# Shaping a minibinder against acetoacetate decarboxylase

Target, acetoacetate decarboxylase from Sphingomonadaceae: MSFPREPGKYYRMPVFFGPNPCPRWTPEGVPQDFAREPVRSTLGTRYLSDKAAIEAVLPEGFSIWGDPVVTVEAIYMTGFSWLAGGGYNMFDVKIPAIYASKTEGDVPGTLLMARWESLSDPITTGREELGHNKLFCDIPEISDFNGRRHASMSWRGFPFAKLWAEDLIETPAPKGNPDNRGLLSWKYIPATPRPGKKWGEEADANYATLTPPAWSGVKTTRYLSGRGGVEWARPTFEQLPTQHTIVNGFASFPILESRGAYLFDMVGGASGDDTYRLD

Starting minibinder: MKDKERVFELEYKFKDNGKERVLKVKIYIHENEKGEIEFIRLYTNFGDEAYFDDLDELIEYLEELIEELEKHD

The two are predicted to dock like this:
């Protein structure tokens, strides 16, 4: 009568035509091989920002973990089986954070503040299922010319962010923080009001989520480090309707100290299947 | 209350194809109340962010990093 009509199968809106296991599984029910897909390149930069400015926008229960370092990355991915060999690109803004969970205690991790993606299919499922703060934008292929890498992010022809790196030297890949529990996010989904209720009075989801690092055989095949940075536009509503306040929010985080830039290549990825709600 | 975090700043000058460059390293050593190192954080002006369990790991990483930089001299 209700969904799922086939027990144990993934249903996603529109629900009418049977189970839809993508992007997690092939139509035949085979999970993705995260040791072999995707093939990915990440261009990133870091900078120290103002702690108070960041904390002013965090949801209740979140605080900054260590230094208020903003990480901005453009991520280029190909070879997804659920896309029949295709791919898509991402542009992330992340900070180190701790969530004060009532059930698990302090959970240190990386807070995903926003993730732009160049394809709508992973946006809708990521928002609905993982609570990841996903938005759409155009992310053309990274340029690599005269020793300078450059990534551009635009919305319907309006460029709102540029990420660049230069003077890159192959260096040993750094060891990550072993205490990092994974990707933190805030899942918010307003309820469709019942008669007599108004928008914003009820929520279908309003809680933190954690995506732990998935076990996988991922392999970093190249790590380069050097100089770089990010430039944010300060759009008006007319230039960037629907997203201008978000971009202006990130642009308002001051760059107090550049922490350089890097590029790394990987084969493999992480599953979102272990994502769960933090209370 | 007796936990300590010590901060060290280092600079390493080198040449990259004739161009003089400077690696700047900021190291945070966190010690427990007994004075034992619990972990070490490292940031560079080259975008690196790294963590180490002890001084031996830190020194090994820095030696490898400097070796790679010197290959570009």
């Amino acid at each position: 009568m209700s969904f799922p009509r086939e027990p144990g199968k993934y249903y996603r809106m529109p629900v009418f035509f049977g189970p839809n296991p993508c992007p997690r599984w092939t139509p035949e029910g085979v999970p993705q091989d995260f040791a072999r897909e995707p093939v990915r390149s990440t261009l990133g930069t870091r900078y120290l920002s103002d702690k108070a400015a960041i904390e002013a926008v965090l949801p209740e229960g979140f605080s900054i973990w260590g230094d208020p370092v903003v990480t901005v990355e453009a991520i280029y991915m190909t070879g997804f089986s659920w896309l029949a060999g295709g791919g898509y690109n991402m542009f992330d803004v992340k900070i180190p954070a701790i969530y004060a969970s009532k059930t698990e205690g302090d959970v240190p991790g990386t807070l995903l503040m926003a993730r732009w993606e160049s394809l709508s299919d992973p946006i809708t499922t990521g928002r609905e299922e993982l609570g990841h703060n996903k938005l759409f934008c155009d992310i053309p292929e990274i340029s690599d010319f005269n020793g300078r890498r450059h990534a551009s992010m635009s919305w319907r022809g309006f460029p709102f962010a540029k990420l660049w790196a230069e003077d890159l030297i192959e260096t040993p890949a750094p060891k990550g923080n072993p205490d990092n529990r994974g990707l933190l996010s805030w899942k918010y989904i307003p309820a469709t009001p019942r008669p007599g209720k108004k928008w914003g009075e009820e929520a279908d989801a309003n809680y933190a989520t954690l995506t732990p690092p998935a076990w996988s055989g991922v392999k970093t095949t190249r790590y380069l480090s050097g100089r770089g940075g990010v430039e944010w536009a300060r759009p008006t509503f007319e230039q960037l309707p629907t997203q201008h306040t978000i971009v202006n929010g990130f642009a308002s985080f001051p760059i107090l100290e550049s922490r350089g830039a890097y590029l790394f290549d990987m084969v493999g990825g992480a599953s979102g299947d272990d994502t769960y709600r933090l209370d | 209350m007796k936990d300590k975090e010590r901060v060290f700043e280092l600079e390493y000058k080198f040449k990259d194809n004739g161009k003089e460059r400077v690696l700047k390293v900021k190291i945070y050593i966190h010690e427990n109340e007994k004075g034992e190192i619990e972990f070490i954080r490292l940031y560079t002006n080259f975008g690196d962010e790294a963590y180490f369990d002890d001084l031996d790991e830190l020194i090994e990483y820095l030696e490898e990093l400097i070796e790679e930089l010197e290959k570009h001299d």

The site combines a long target loop, Asp167 to Pro178, with neighbouring strands bearing Tyr223, Ser225, Gly226 and Arg259. Residues numbered above 73 belong to the target; lower numbers are the binder's unless marked otherwise.

All structures and effects here come from a computer model's assessment of the interface, not from measurement. Each design is built on, and compared with, the baseline, the best design so far.

## The binder's central loop and flanking contacts

Problem: Phe46 rests on Ser225 and Gly226, with a backbone hydrogen bond to the latter. On the helix, Glu64 touches Pro172, and Leu65 covers Thr171 and Pro172. What does F46Y+E64K+L65N do?

Solution: The design is predicted to bind far more weakly, with no reliable pose. Making Leu65 polar may spoil its packing, but the three effects cannot be separated.

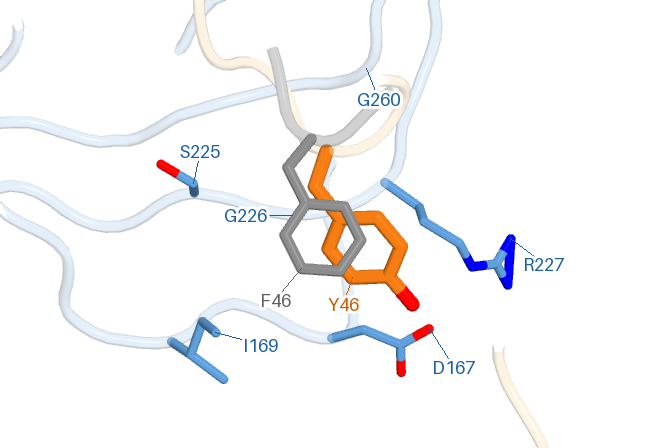
F46Y near Ile169, Ser225 and Gly226, with the old side chain gray, the new one orange and target residues blue. The close-ups each come from a single predicted structure, whose polar contacts are dashed; the description keeps to bonds found in a majority of the models.

Problem: Asp16 grazes Ile169, Asn45 brushes Gly226, Arg259 and Gly260, and Glu64 lies against Pro172. How does D16E+N45F+E64D fare?

Solution: Predicted binding is weaker, and the placement is uncertain. A phenyl ring at 45 might crowd the target backbone, though it is not tested alone.

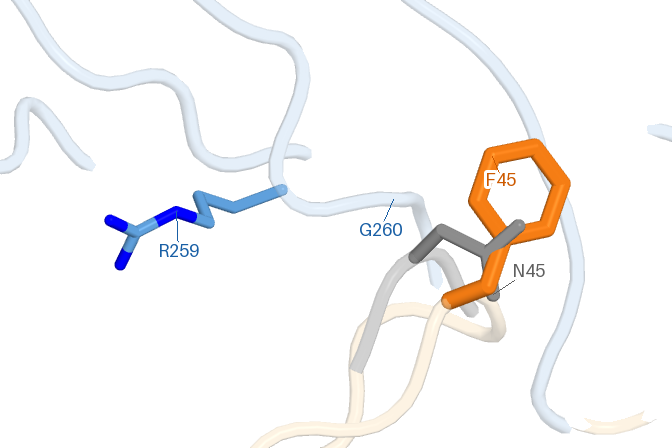
N45F beside Arg259 and Gly260.

Problem: Arg21 lies against Asp167 and hydrogen-bonds to its backbone. What follows from R21S?

Solution: It is predicted to bind more weakly. Ser21 makes no lasting contact, and Asp16 now sits near the like-charged Asp167. Despite small gains elsewhere, arginine's reach and positive charge are probably missed.

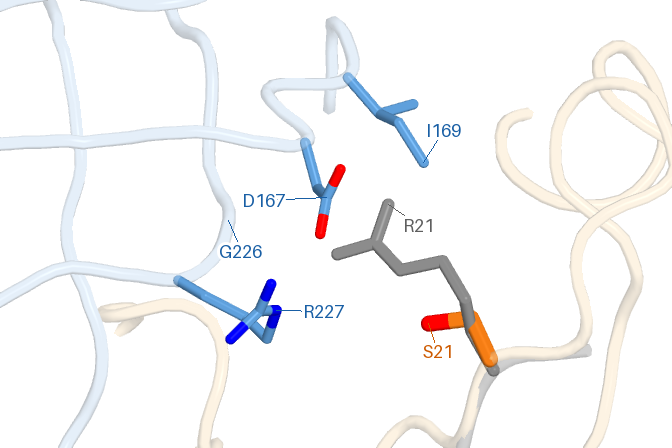
R21S with Asp167 and Ile169.

Problem: Phe46 lays its ring on Ser225 and Gly226. What happens with F46L alone?

Solution: The model predicts much weaker binding and finds no dependable pose. Hydrophobicity seems insufficient here; leucine's forked tip may fit this surface poorly.

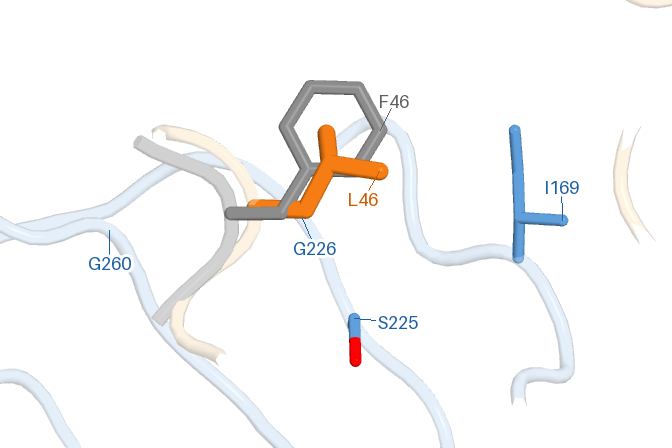
F46L near Ser225 and Gly226.

Problem: Leu69, on the helix, packs against Ile169. What is the effect of L69M?

Solution: Weaker binding is predicted. Met69 still touches Ile169, and Phe46 joins it, so the contacts do not explain the loss.

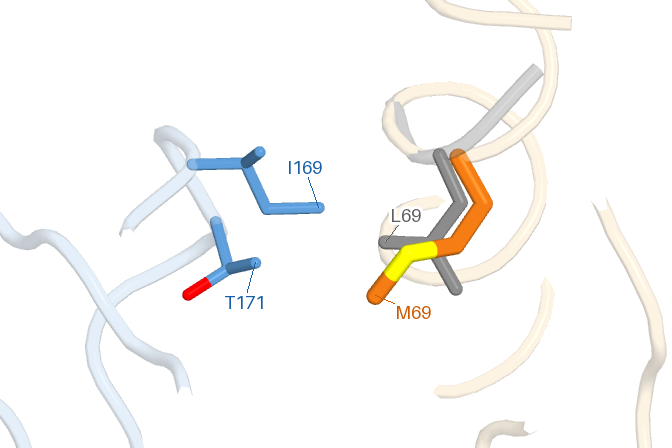
L69M with Ile169 and Thr171.

## Strands 3 and 4

Problem: Asp48 hydrogen-bonds to Tyr223. What does D48Q change?

Solution: It is predicted to bind about as tightly as the baseline. Gln48 bonds to Thr171 and Ser225 instead, while Tyr28 loses its bond to target Asp67. The exchanges apparently balance.

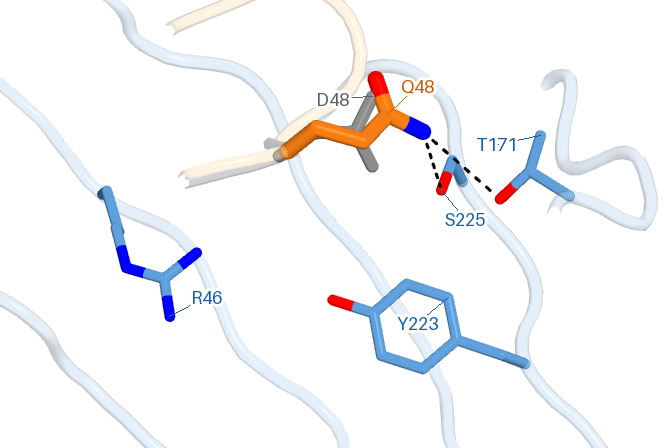
D48Q among Thr171, Tyr223 and Ser225.

Problem: Glu49 packs against target Arg46 and forms a salt bridge with it. How does E49M compare?

Solution: Predicted binding is essentially unchanged. Met49 keeps the packing without the charge, suggesting that this salt bridge adds little.

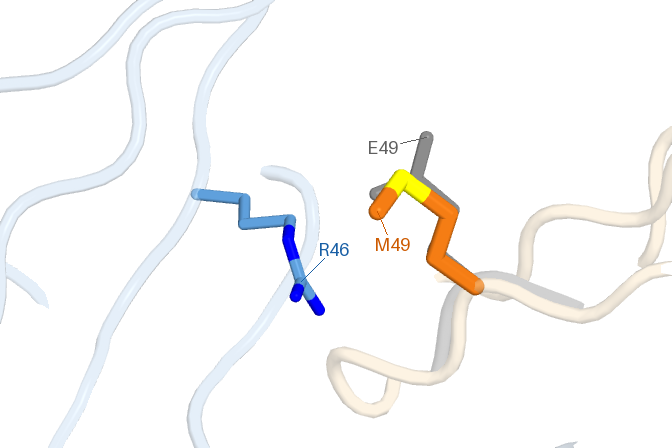
E49M beside target Arg46.

Problem: Tyr43 covers target Val69 and Arg259, Asp53 pairs with Lys175, and Glu68 skims Glu170 to Pro172. What comes of Y43K+D53Y+E68V?

Solution: This design is predicted to bind more weakly. Lys43 pairs with target Asp67 but sits near the positive Arg259. Tyr53 trades a salt bridge for packing on Pro178, Val68 touches Glu170, and Phe46 loses its backbone bond. Any of these may contribute.

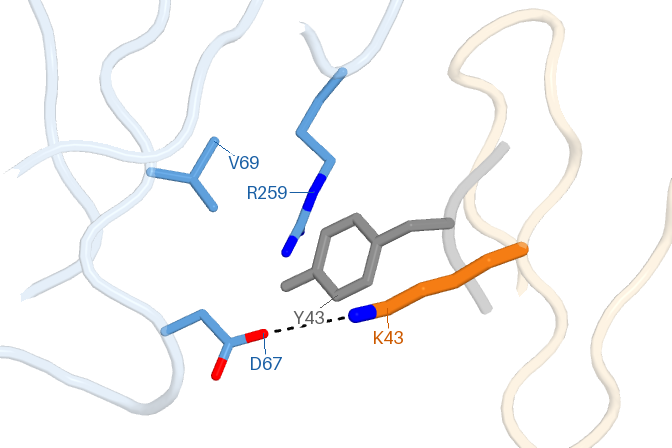
Y43K with target Asp67, Val69 and Arg259.

Problem: Tyr43 contacts target Val69 and Arg259, Glu49 pairs with target Arg46, and Leu65 covers Thr171 and Pro172. What about Y43K+E49Q+L65V?

Solution: Far weaker binding is predicted, without a trustworthy pose. Since removing the charge at 49 was tolerated earlier, lost packing at 43 or 65 is the likelier cause.

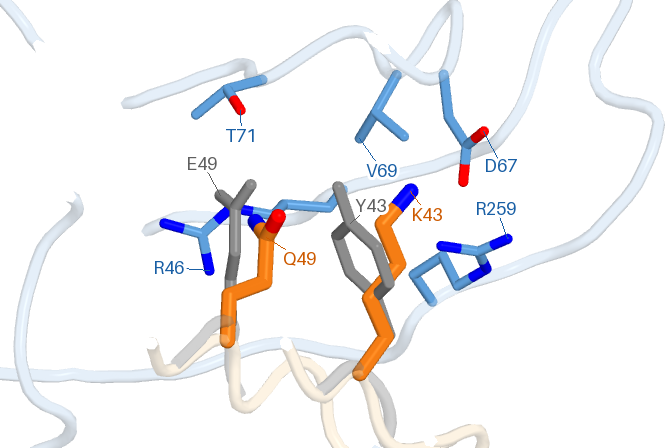
E49Q and Y43K laid onto the baseline's pose, near target Arg46, Asp67, Val69 and Arg259.

Problem: Phe14 touches Ile169, Arg21 holds Asp167, and Tyr43 covers target Val69 and Arg259. Tyr51 lies on Gly176 and Asn177, bonding backbone to backbone with Lys175. What does F14H+R21F+Y43Q+Y51M do?

Solution: It is predicted to bind much more weakly, and its position is unresolved. Four contacts are disturbed together, so none can be singled out.

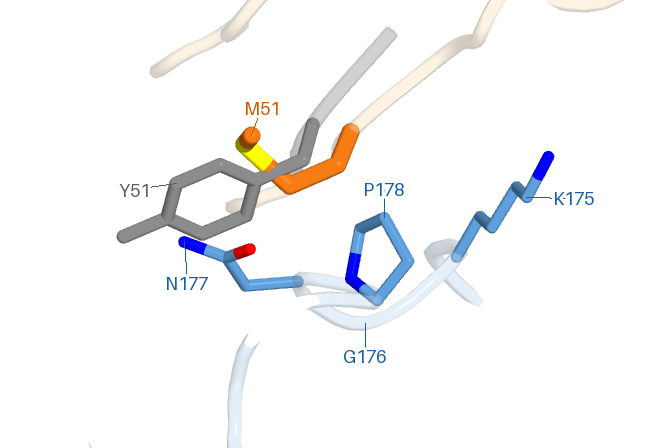
Y51M along Lys175 to Pro178.

## The helix tip and the sheet

Problem: His72, at the helix tip, rests on Ile169. What results from H72Q?

Solution: The design is predicted to bind more tightly and becomes the baseline. Gln72 keeps the Ile169 contact, Asp48 gains a bond to Ser225, and Glu68 settles on Thr171. Flexible glutamine may let the helix seat better.

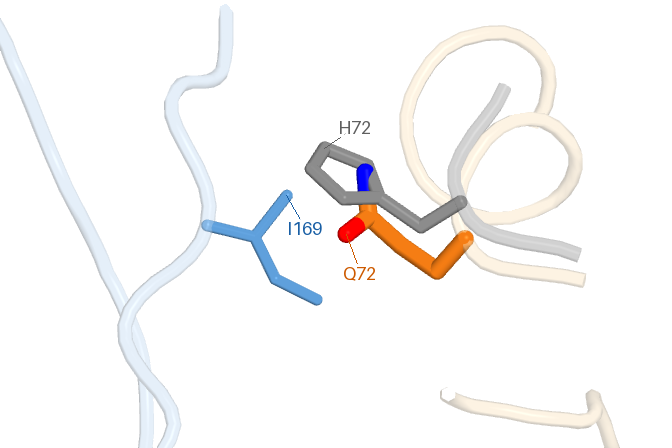
H72Q beside Ile169.

Problem: Tyr28 hydrogen-bonds to target Asp67. How does Y28V fare?

Solution: Predicted binding weakens. Val28 makes no lasting contact, and the pairings of Asp48 with Ser225, Tyr61 with Pro174 and Glu68 with Thr171 disappear. This wider loosening may matter more than the bond itself, which D48Q lost without net cost.

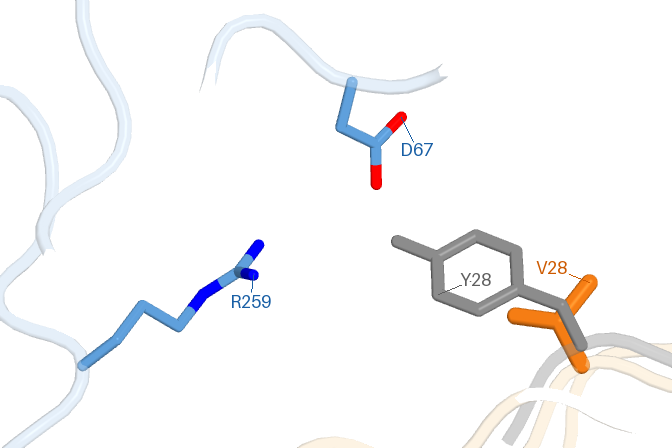
Y28V with target Asp67 and Arg259.

Problem: Ala50 sits against Pro174. What does A50L do?

Solution: It is predicted to bind far more weakly, with no credible pose. There is probably too little room for leucine where the target loop runs along strand 4.

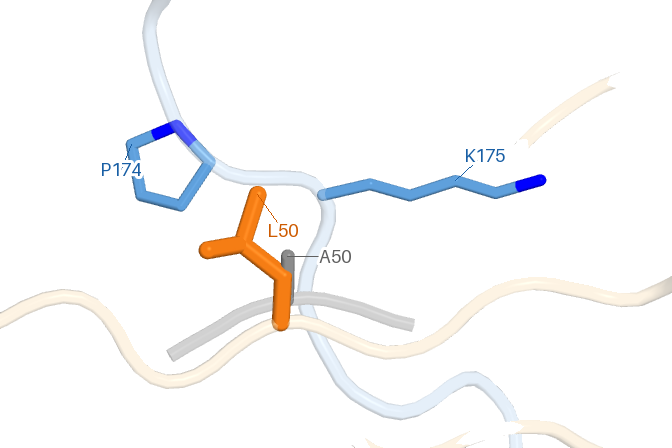
A50L beside Pro174 and Lys175.

Problem: Asp48 bonds to Tyr223 and Ser225, Glu49 pairs with target Arg46, Glu57 pairs with Lys175, and Glu68 touches Thr171. What follows from D48I+E49P+E57G+E68R?

Solution: The prediction is weaker binding. Ile48 packs on Thr171 and Ser225, Pro49 touches target Arg46 and Pro174, and Arg68 bonds to the Thr171 backbone. However, Lys175 loses its salt bridges to both 53 and 57. Proline in a strand and glycine in a helix may also unsettle the fold.

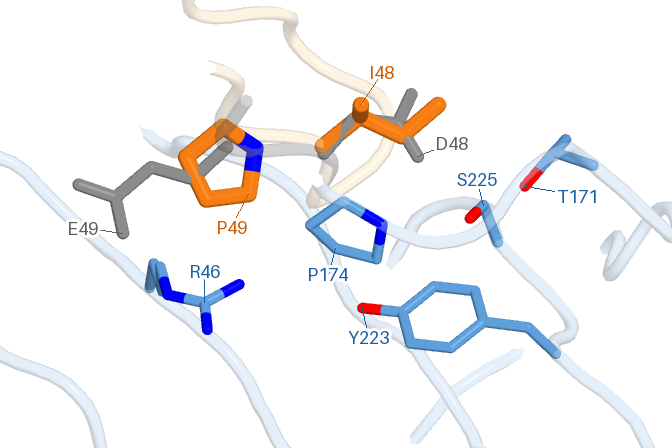
D48I and E49P near target Arg46, Thr171, Pro174 and Ser225.

## Around the central loop and strand 4

Problem: Val7 and Leu55 make no steady target contact. Phe46 lies on Ser225 and Gly226, and Asp48 bonds to Tyr223 and Ser225. What does V7K+F46M+D48I+L55Y achieve?

Solution: Tighter binding is predicted, making this the baseline. Met46 preserves the packing and backbone bond, perhaps because an unbranched chain adapts where leucine cannot. Ile48 packs on Thr171 and Ser225, while Lys7 and Tyr55 stay off the target. Lys26 now pairs with Glu257 and Arg41 with target Asp67, which Tyr28 releases. No mutation earns the credit alone.

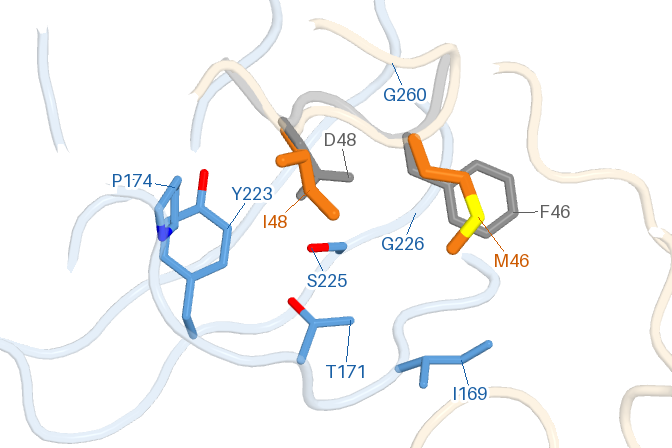
F46M and D48I near Thr171, Tyr223, Ser225 and Gly226.

Problem: Tyr28 now has no steady partner, Ala50 touches Pro174, and Glu68 only brushes Ile169 to Pro172. What is the effect of Y28D+A50S+E68A?

Solution: This design is predicted to bind more tightly and takes over as baseline. Ser50 stays on Pro174 and adds a hydrogen bond to the Lys175 backbone, a plausible but unisolated source of the gain. Ala68 remains marginal. The improvement comes despite Asp28 lying near the like-charged target Asp67 and Glu49 losing its salt bridge.

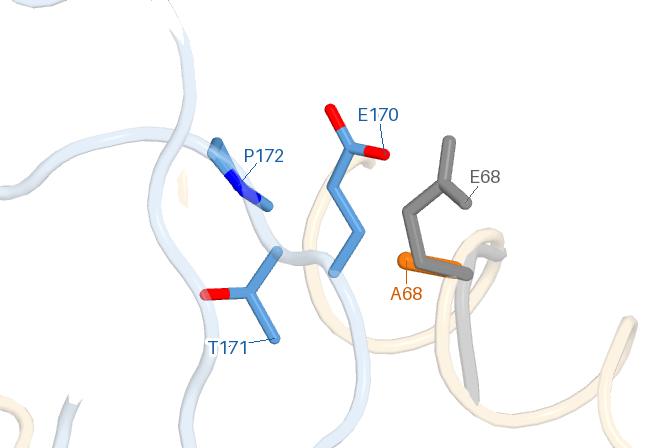
E68A beside Glu170, Thr171 and Pro172.

Problem: Met46 covers Ser225 and Gly226, the Gly47 backbone bonds to Tyr223 and Arg259, and Leu69 packs against Ile169. How does M46L+G47S+L69E compare?

Solution: It is predicted to bind far more weakly. Leu46 retains only its Gly226 packing and loses the backbone bond. Ser47 gains contacts from Arg259 to Ala261 but releases Tyr223, and Glu69 hardly reaches Ile169. The earlier F46L result makes leucine a suspect, though all three may contribute.

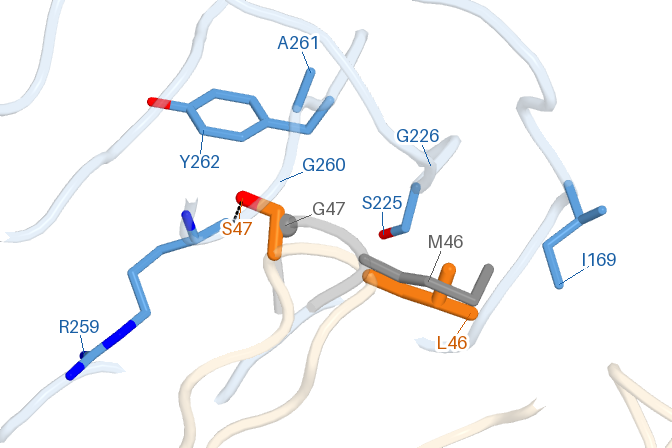
G47S and M46L near Ser225, Gly226, Arg259 and Gly260.

## The resulting complex

The best design carries V7K+Y28D+F46M+D48I+A50S+L55Y+E68A+H72Q. It is predicted to bind far more tightly than the starting design, with a confidently modelled interface.

Final sequence: MKDKERKFELEYKFKDNGKERVLKVKIDIHENEKGEIEFIRLYTNMGIESYFDDYDELIEYLEELIEALEKQD

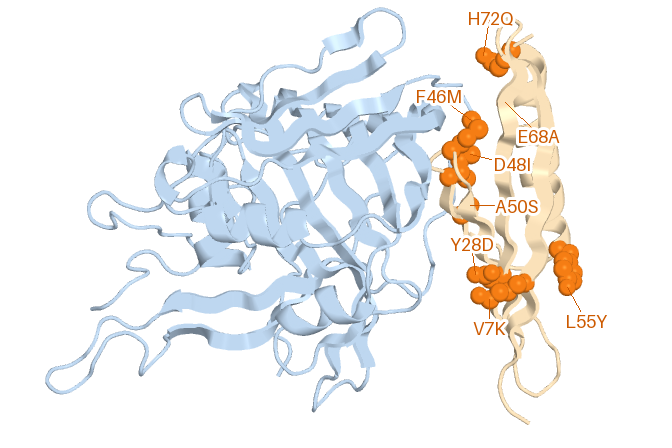
The whole final complex, with the target pale blue, the binder pale orange and side chains that differ from the start as orange spheres.

## What this target wants

The predictions favor a binder loop that hydrogen-bonds to the backbones of Gly226 and Arg259, with methionine or phenylalanine at 46 and glycine retained at 47. On strand 4, they accommodate polar residues or isoleucine at 48 and favor a small alanine or serine at 50, beside Tyr51's backbone bond to Lys175.

Along the target loop, the favored design places Phe14, Leu69 and Gln72 on Ile169, and Tyr61 and Leu65 on Pro172. Arg21 reaches Asp167, Glu57 pairs with Lys175, and Tyr43 covers Arg259. Support for keeping 14, 43, 47, 51, 57 and 65 comes only from combined mutations, and 61 is untested.

The clearest things to avoid, according to the predictions, are leucine at 46 or 50, followed by serine at 21, valine at 28 and methionine at 69. The charge at 49 appears dispensable.